# Editing a minibinder against a cyanobacterial DUF86 protein

The binder covered a mostly helical surface of a DUF86 domain-containing protein from Cyanophyceae: a nonpolar patch of methionine, leucine and isoleucine, bordered by charged side chains, tyrosines and a short loop.

Target sequence: MKRSLKDSLRDILKYATIIQEQTMNLSFEEFEENEERILSVMMSFAIIGEASKNIPDEFRCLYPQMEWRKMTGMRDKIVHDYSQVRLITLWNTSQENIPSLIVKMQAIITSLE

Starting 74-residue minibinder: SRRKRIFKIAKKAFDKFVDIVKKNGYNTPEEYYKLMAKLLREAKSELTSSDRWEFVRIFFFFFLFFFFKKKKKQ

A model of the two together, with the target as the first chain:
């Protein structure tokens, strides 16, 4: 079954929210000691990136404020270059990019209702 | 050889992951990462603390091929 545009957007929001939940109120040291959180975050980034690849370019152009290439970039690093994946990179992306992604994605989804 | 040892330990854990997923019919991301975490905890007895991130990367790499290969077939 093909995924609808709205399903892909909902996946991005869902898994970005999970990343925030798994990384908020922690130090980096606490994060790196928790394998379940690390695995959840890695899986969520992979899913976000895959979902973002399913969003048509025409739609992406309507929302230039979204960092569409960063979403696919993190998934591509995890898939293609696992030996270069650094835990601090996952952490920094979670802290620096995820909160704004959630806000922007929620606004997009709300506008489509 | 350190990397090779960690790779072998991670491969053994991943083979168990596949067997359990098939036996129980797991098919959601939450089921997958919870099982992965359980198997990682069980494998810690074979790892030093300095090996943990290398193990996680390798194990998750095996999982990515499994996960995306499975979704493409569906």
């Amino acid at each position: 079954m093909k995924r609808s545009l709205k399903d892909s957007l909902r996946d991005i929001l869902k898994y970005a929210t999970i990343i925030q939940e798994q990384t908020m109120n922690l130090s980096f040291e606490e994060f790196e000691e928790n394998e379940e959180r690390i695995l959840s975050v890695m899986m969520s980034f992979a899913i976000i990136g895959e979902a973002s690849k399913n969003i048509p370019d025409e739609f992406r152009c309507l929302y230039p404020q979204m960092e569409w290439r960063k979403m696919t970039g993190m998934r591509d690093k995890i898939v293609h270059d696992y030996s270069q994946v650094r835990l601090i990179t996952l952490w920094n992306t979670s802290q620096e990019n995820i909160p704004s992604l959630i806000v922007k994605m929620q606004a997009i989804i709300t506008s489509l209702e | 050889s350190r990397r090779k040892r960690i790779f072998k330990i991670a491969k053994k854990a991943f083979d168990k992951f596949v067997d359990i997923v098939k036996k129980n019919g797991y098919n959601t991301p939450e089921e997958y990462y919870k099982l992965m975490a359980k198997l990682l905890r069980e494998a810690k007895s074979e790892l030093t603390s300095s090996d943990r991130w290398e193990f996680v990367r390798i194990f998750f790499f095996f999982f990515l091929f499994f996960f995306f290969k499975k979704k493409k077939k569906q």

The binder's second helix lay along the target's Glu35 to Met43, while its third reached across to the target's Glu50 and the stretch from Ile78 to Leu87. All structures and binding changes here were computed, not measured. Each mutant was built from and compared with the reference, the best design so far, and its edits were dropped unless stated otherwise. Edits always name binder residues.

Mutant 1. Met36Tyr+Phe67Ile gave a large loss of predicted affinity. Met36, in the second helix, had rested on target Leu39, and Phe67, in the third, had only grazed target Ile47. The mutant could not be placed reliably on the target. A rigid tyrosine may have fitted poorly where flexible methionine had sat, but neither edit was tested alone.

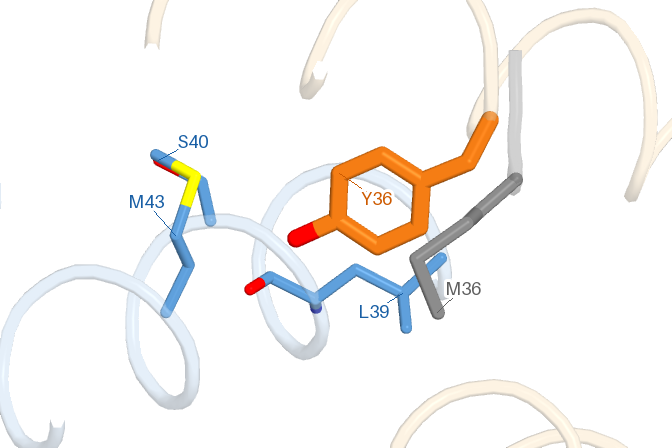
Met36Tyr beside target Leu39, Ser40 and Met43, with the old side chain gray, the new one orange and target residues blue. Dashes in these pictures mark polar contacts in a single prediction; the text follows the consensus of the predictions, so the two can differ.

Mutant 2. Trp53Ala+Leu64Trp was predicted to be highly unfavorable. In the third helix, Trp53 had lain against target Ile38, Met42 and the Val85 to Leu87 loop, while Leu64 had met target Ile78 and Val79. No dependable complex emerged. Alanine plausibly left a hollow at one site, and tryptophan may have crowded the other.

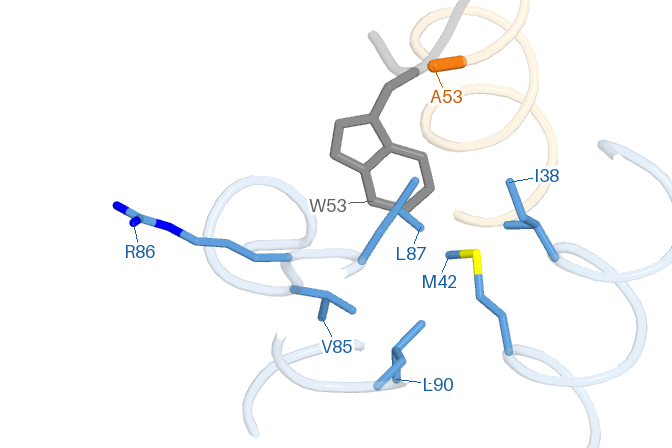
Trp53Ala among target Ile38, Met42, Val85 and Leu87.

Mutant 3. If tested, Phe60Val+Lys71Leu would be expected to come out ahead of the reference. Phe60, midway along the third helix, had touched target Met42, Met43 and Ile78; valine kept only Met42. Farther along, Leu71 brushed target Met1, where lysine had lacked a stable partner. The smaller residue at 60 may have let the helices settle differently, as binder Leu40 and Arg41 now reached target Glu36. Both edits were carried forward.

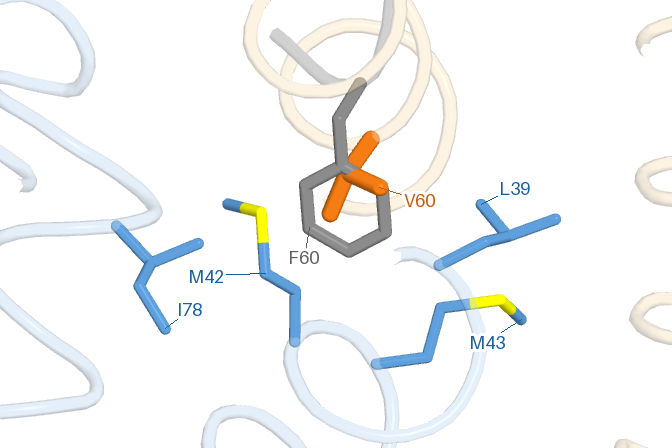
Phe60Val with target Leu39, Met42, Met43 and Ile78.

Mutant 4. Were the binder to take on Trp53Leu+Phe68Lys, the predicted result would be a loss of binding. Leu53 retained target Ile38 and Leu87 but let go of Met42, Val85, Arg86 and Leu90. Phe68, late in the third helix, had covered target Ala46, Glu50, Arg75 and Val79; lysine instead put a positive charge near that arginine. Reduced burial and charge repulsion could both have contributed.

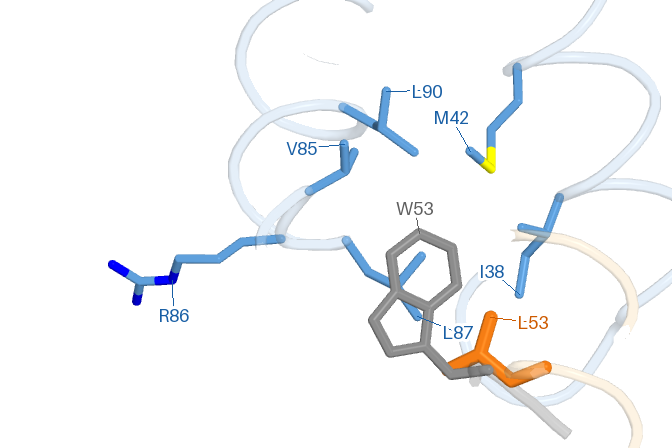
Trp53Leu with target Ile38, Met42, Leu87 and Leu90.

Mutant 5. The Arg41Lys+Gln74Leu mutant was modelled as a much worse binder than the reference. Arg41, in the second helix, had formed a salt bridge with target Glu36, which lysine scarcely reached. At the binder's tail, Leu74 kept glutamine's contact with target Met1 and added a hydrogen bond between backbones. The lost bridge seemed the likelier cause: lysine preserves arginine's charge, but not its reach.

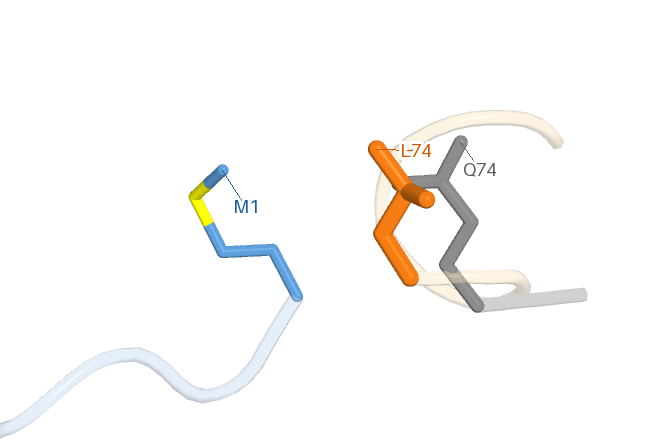
Gln74Leu next to target Met1.

Mutant 6. Phe68Pro+Gln74Asn was expected to bind less tightly than the reference. Pro68 gave up the ring's contacts around target Glu50, and Asn74 no longer held target Met1. Proline also lacks the backbone hydrogen that helices use for bonding, so it may have disturbed the third helix. New contacts elsewhere, including binder Phe65 on target Val79, apparently did not compensate.

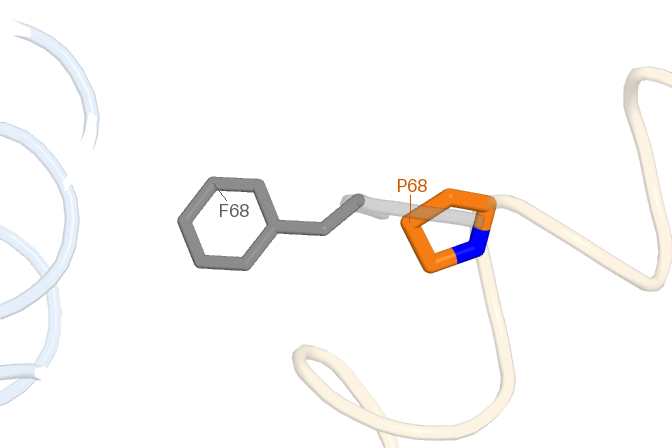
Phe68Pro, with the old binder laid onto the new pose and no target residue near enough to draw.

Mutant 7. Phe7Leu+Val56Glu brought a steep fall in predicted affinity. Phe7, in the first helix, had only skimmed target Tyr82, whereas Val56, in the third, had sat against target Glu35 and Leu39. The mutant's position was uncertain, but an acid pressed between another acid and a leucine would probably be costly.

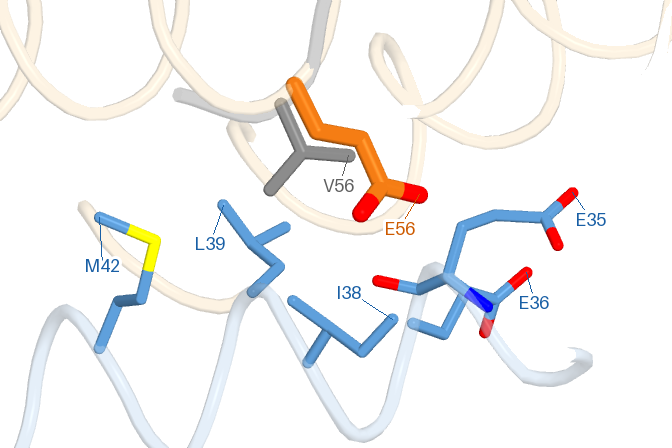
Val56Glu laid onto the earlier design's pose, near target Glu35, Glu36 and Leu39.

Mutant 8. Tyr33His+Met36Trp was computed to be strongly unfavorable. Tyr33, in the second helix, had hydrogen-bonded to the backbone of target Glu36 and covered target Leu39, Ser40 and Met43, with Met36 sharing Leu39 and Met43. No trustworthy arrangement was found. Histidine may have been too short for that bond, or tryptophan too bulky beside it.

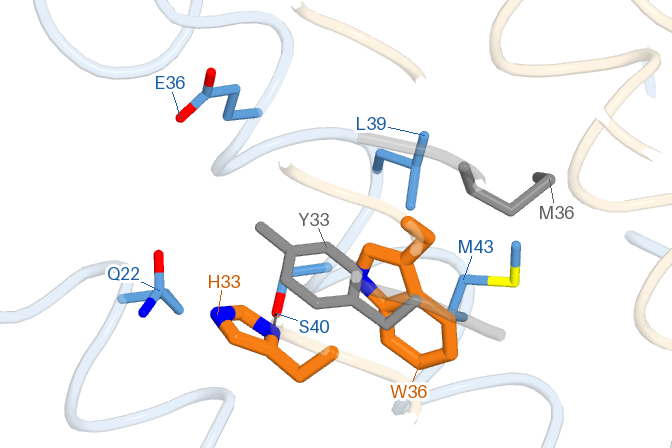
Tyr33His+Met36Trp facing target Glu36, Leu39, Ser40 and Met43.

Mutant 9. In a test, Arg41Lys+Trp53Asp would be expected to finish far behind the reference. The edits disturbed both the arginine paired with target Glu36 and the ring lodged by target Ile38, Met42 and Leu87, and the binding mode became unclear. A small, charged aspartate seemed ill suited to that nonpolar site, although Arg41Lys was also suspect after mutant 5.

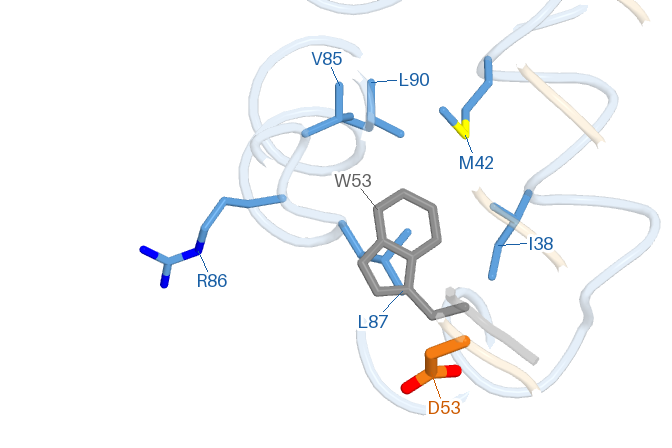
Trp53Asp among target Ile38, Met42, Arg86 and Leu87.

Mutant 10. With Phe63Trp+Phe68Gln, the modelled result was an improvement in binding. In the third helix, Trp63 kept phenylalanine's contact with target Met43 and extended to target Ile47. Gln68 traded broad packing for a hydrogen bond to target Glu50. Unlike the lysine and proline tried there, glutamine is both neutral and comfortable in a helix, which may have suited this charged border. Both edits were kept, with the credit undivided.

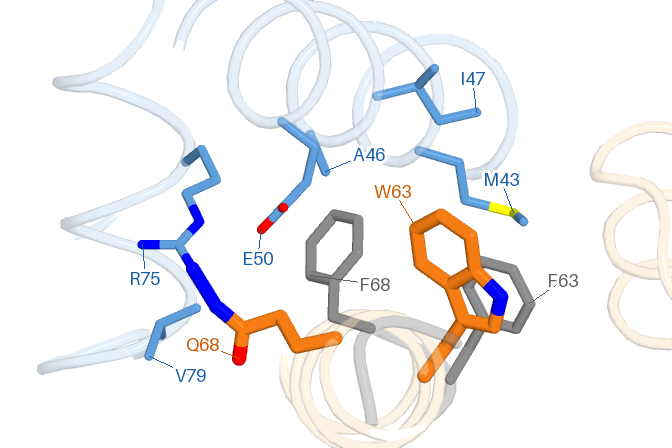
Phe63Trp+Phe68Gln with target Met43, Ile47, Glu50 and Arg75.

Mutant 11. Arg57Lys+Phe67Tyr made a better predicted binder than the reference. Lys57, in the third helix, stayed against target Met42, Tyr82 and Val85 but lost arginine's hydrogen bonds to the backbone of target Ser83 and Val85. Tyr67 lay on target Ile47 and Glu50 just as phenylalanine had, and binder Val60 gained target Ile78. These contacts did not clearly explain the gain. Both edits entered the reference.

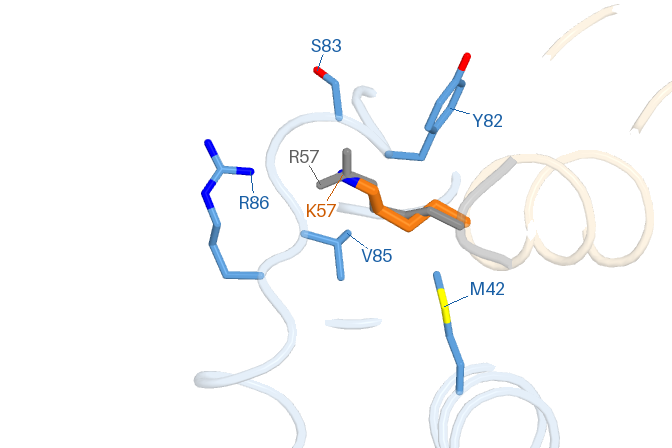
Arg57Lys beside target Met42, Tyr82, Ser83 and Val85.

Mutant 12. Ala37Val+Phe61Tyr was expected to bind about as well as the reference. Position 37, in the second helix, still touched target Glu36, although binder Arg41 stopped packing there. The ring at 61, in the third helix, still met target Ile78 and Tyr82. Both modest enlargements seemed tolerated, but neither was retained.

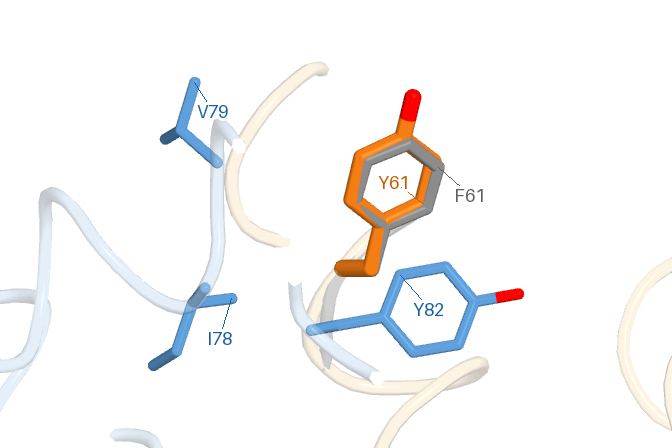
Phe61Tyr near target Ile78, Val79 and Tyr82.

Mutant 13. Glu30Tyr+Phe65Ser left predicted affinity roughly level. In the second helix, Tyr30 lost glutamate's salt bridge to target Lys14 and hydrogen bond to target Tyr15; in the third, Ser65 lost target Val79. These outlying contacts perhaps mattered little, since water competes well for exposed polar groups. The reference stayed unchanged.

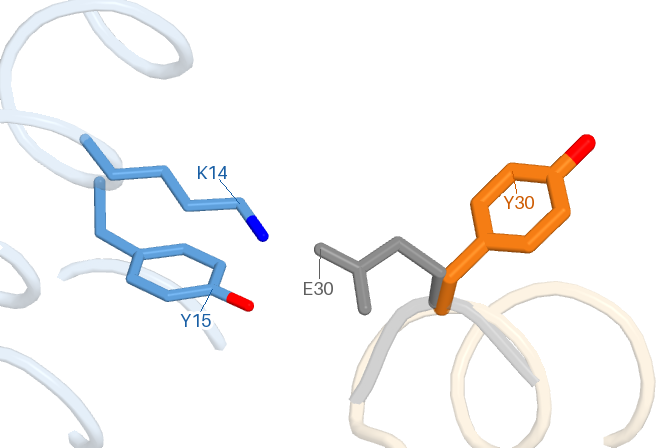
Glu30Tyr beside target Lys14 and Tyr15.

Mutant 14. Lys44Tyr+Val60Met was predicted to be very unfavorable. Tyr44, in the second helix, replaced a salt bridge to target Glu35 with a hydrogen bond. Met60 kept target Met42 and exchanged Ile78 for Leu39 and Met43, while binder Arg41 lost its bridge to target Glu36. Weaker charge pairing, renewed bulk at 60, or both could have been responsible.

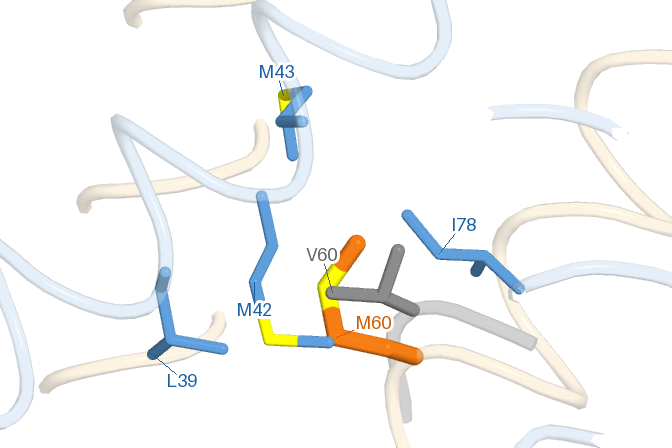
Val60Met among target Leu39, Met42, Met43 and Ile78.

Mutant 15. If tested, Met36Phe+Phe61Val would be expected to trail the reference badly. Met36 had contacted target Leu39 and Met43, and Phe61 target Ile78 and Tyr82; the mutant found no convincing placement. Every aromatic tried at 36 had now ended this way, suggesting limited room, though always alongside another edit. Here, removing the ring at 61 may also have hurt.

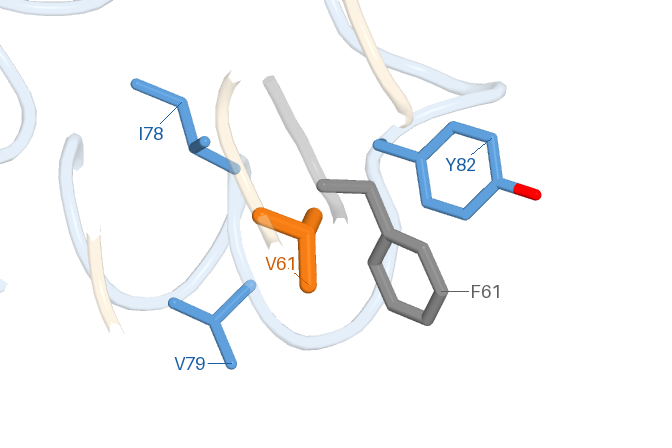
Phe61Val near target Ile78, Val79 and Tyr82.

Mutant 16. Adopting Ile58Trp+Tyr67Leu resulted in a large computed loss of binding. Trp58, in the third helix, kept isoleucine's contact with target Tyr82 and added a hydrogen bond, but binder Phe61 lost that same tyrosine. Leu67 no longer held target Ile47 or Glu50. The new bond apparently could not repay the lost packing.

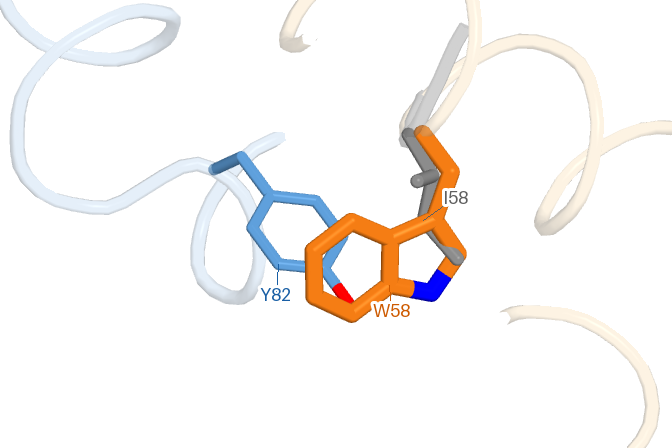
Ile58Trp next to target Tyr82.

The best design overall was mutant 11, carrying Arg57Lys+Phe60Val+Phe63Trp+Phe67Tyr+Phe68Gln+Lys71Leu. It was predicted to bind far better than the start, with a confidently modelled interface.

Final sequence: SRRKRIFKIAKKAFDKFVDIVKKNGYNTPEEYYKLMAKLLREAKSELTSSDRWEFVKIFVFFWLFFYQKKLKKQ

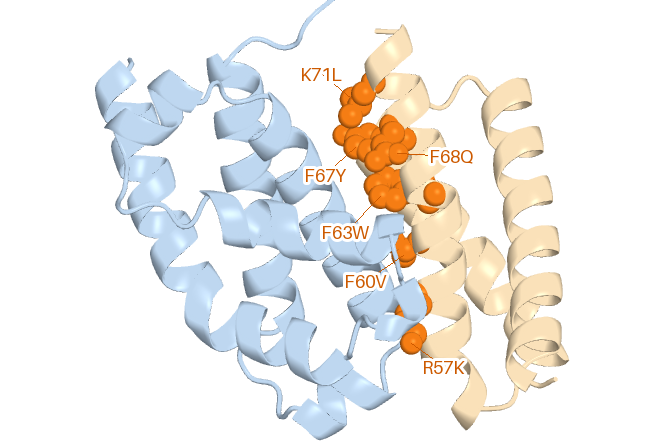
The whole final complex, with the target pale blue, the binder pale orange and side chains that differ from the start as orange spheres.

The predictions favored a closely fitted nonpolar center, although paired edits left each position's role an inference. On the binder, that meant tryptophan at 53 against target Ile38, Met42 and the loop, Tyr33 and flexible Met36 over target Leu39 and Met43, and compact valines at 56 and 60. They favored aromatic rings at 61, by target Tyr82, and at 63 and 67, by target Ile47. At the borders, they favored binder Arg41 and Lys44 opposite target Glu36 and Glu35, and neutral, polar Gln68 opposite target Glu50; binder positions 30 and 65 appeared more forgiving. They argued against shrinking Trp53, adding bulk at 36 or 60, placing an acid at 53 or 56, putting lysine or proline at 68, and giving up the salt bridges to the target's adjacent glutamates.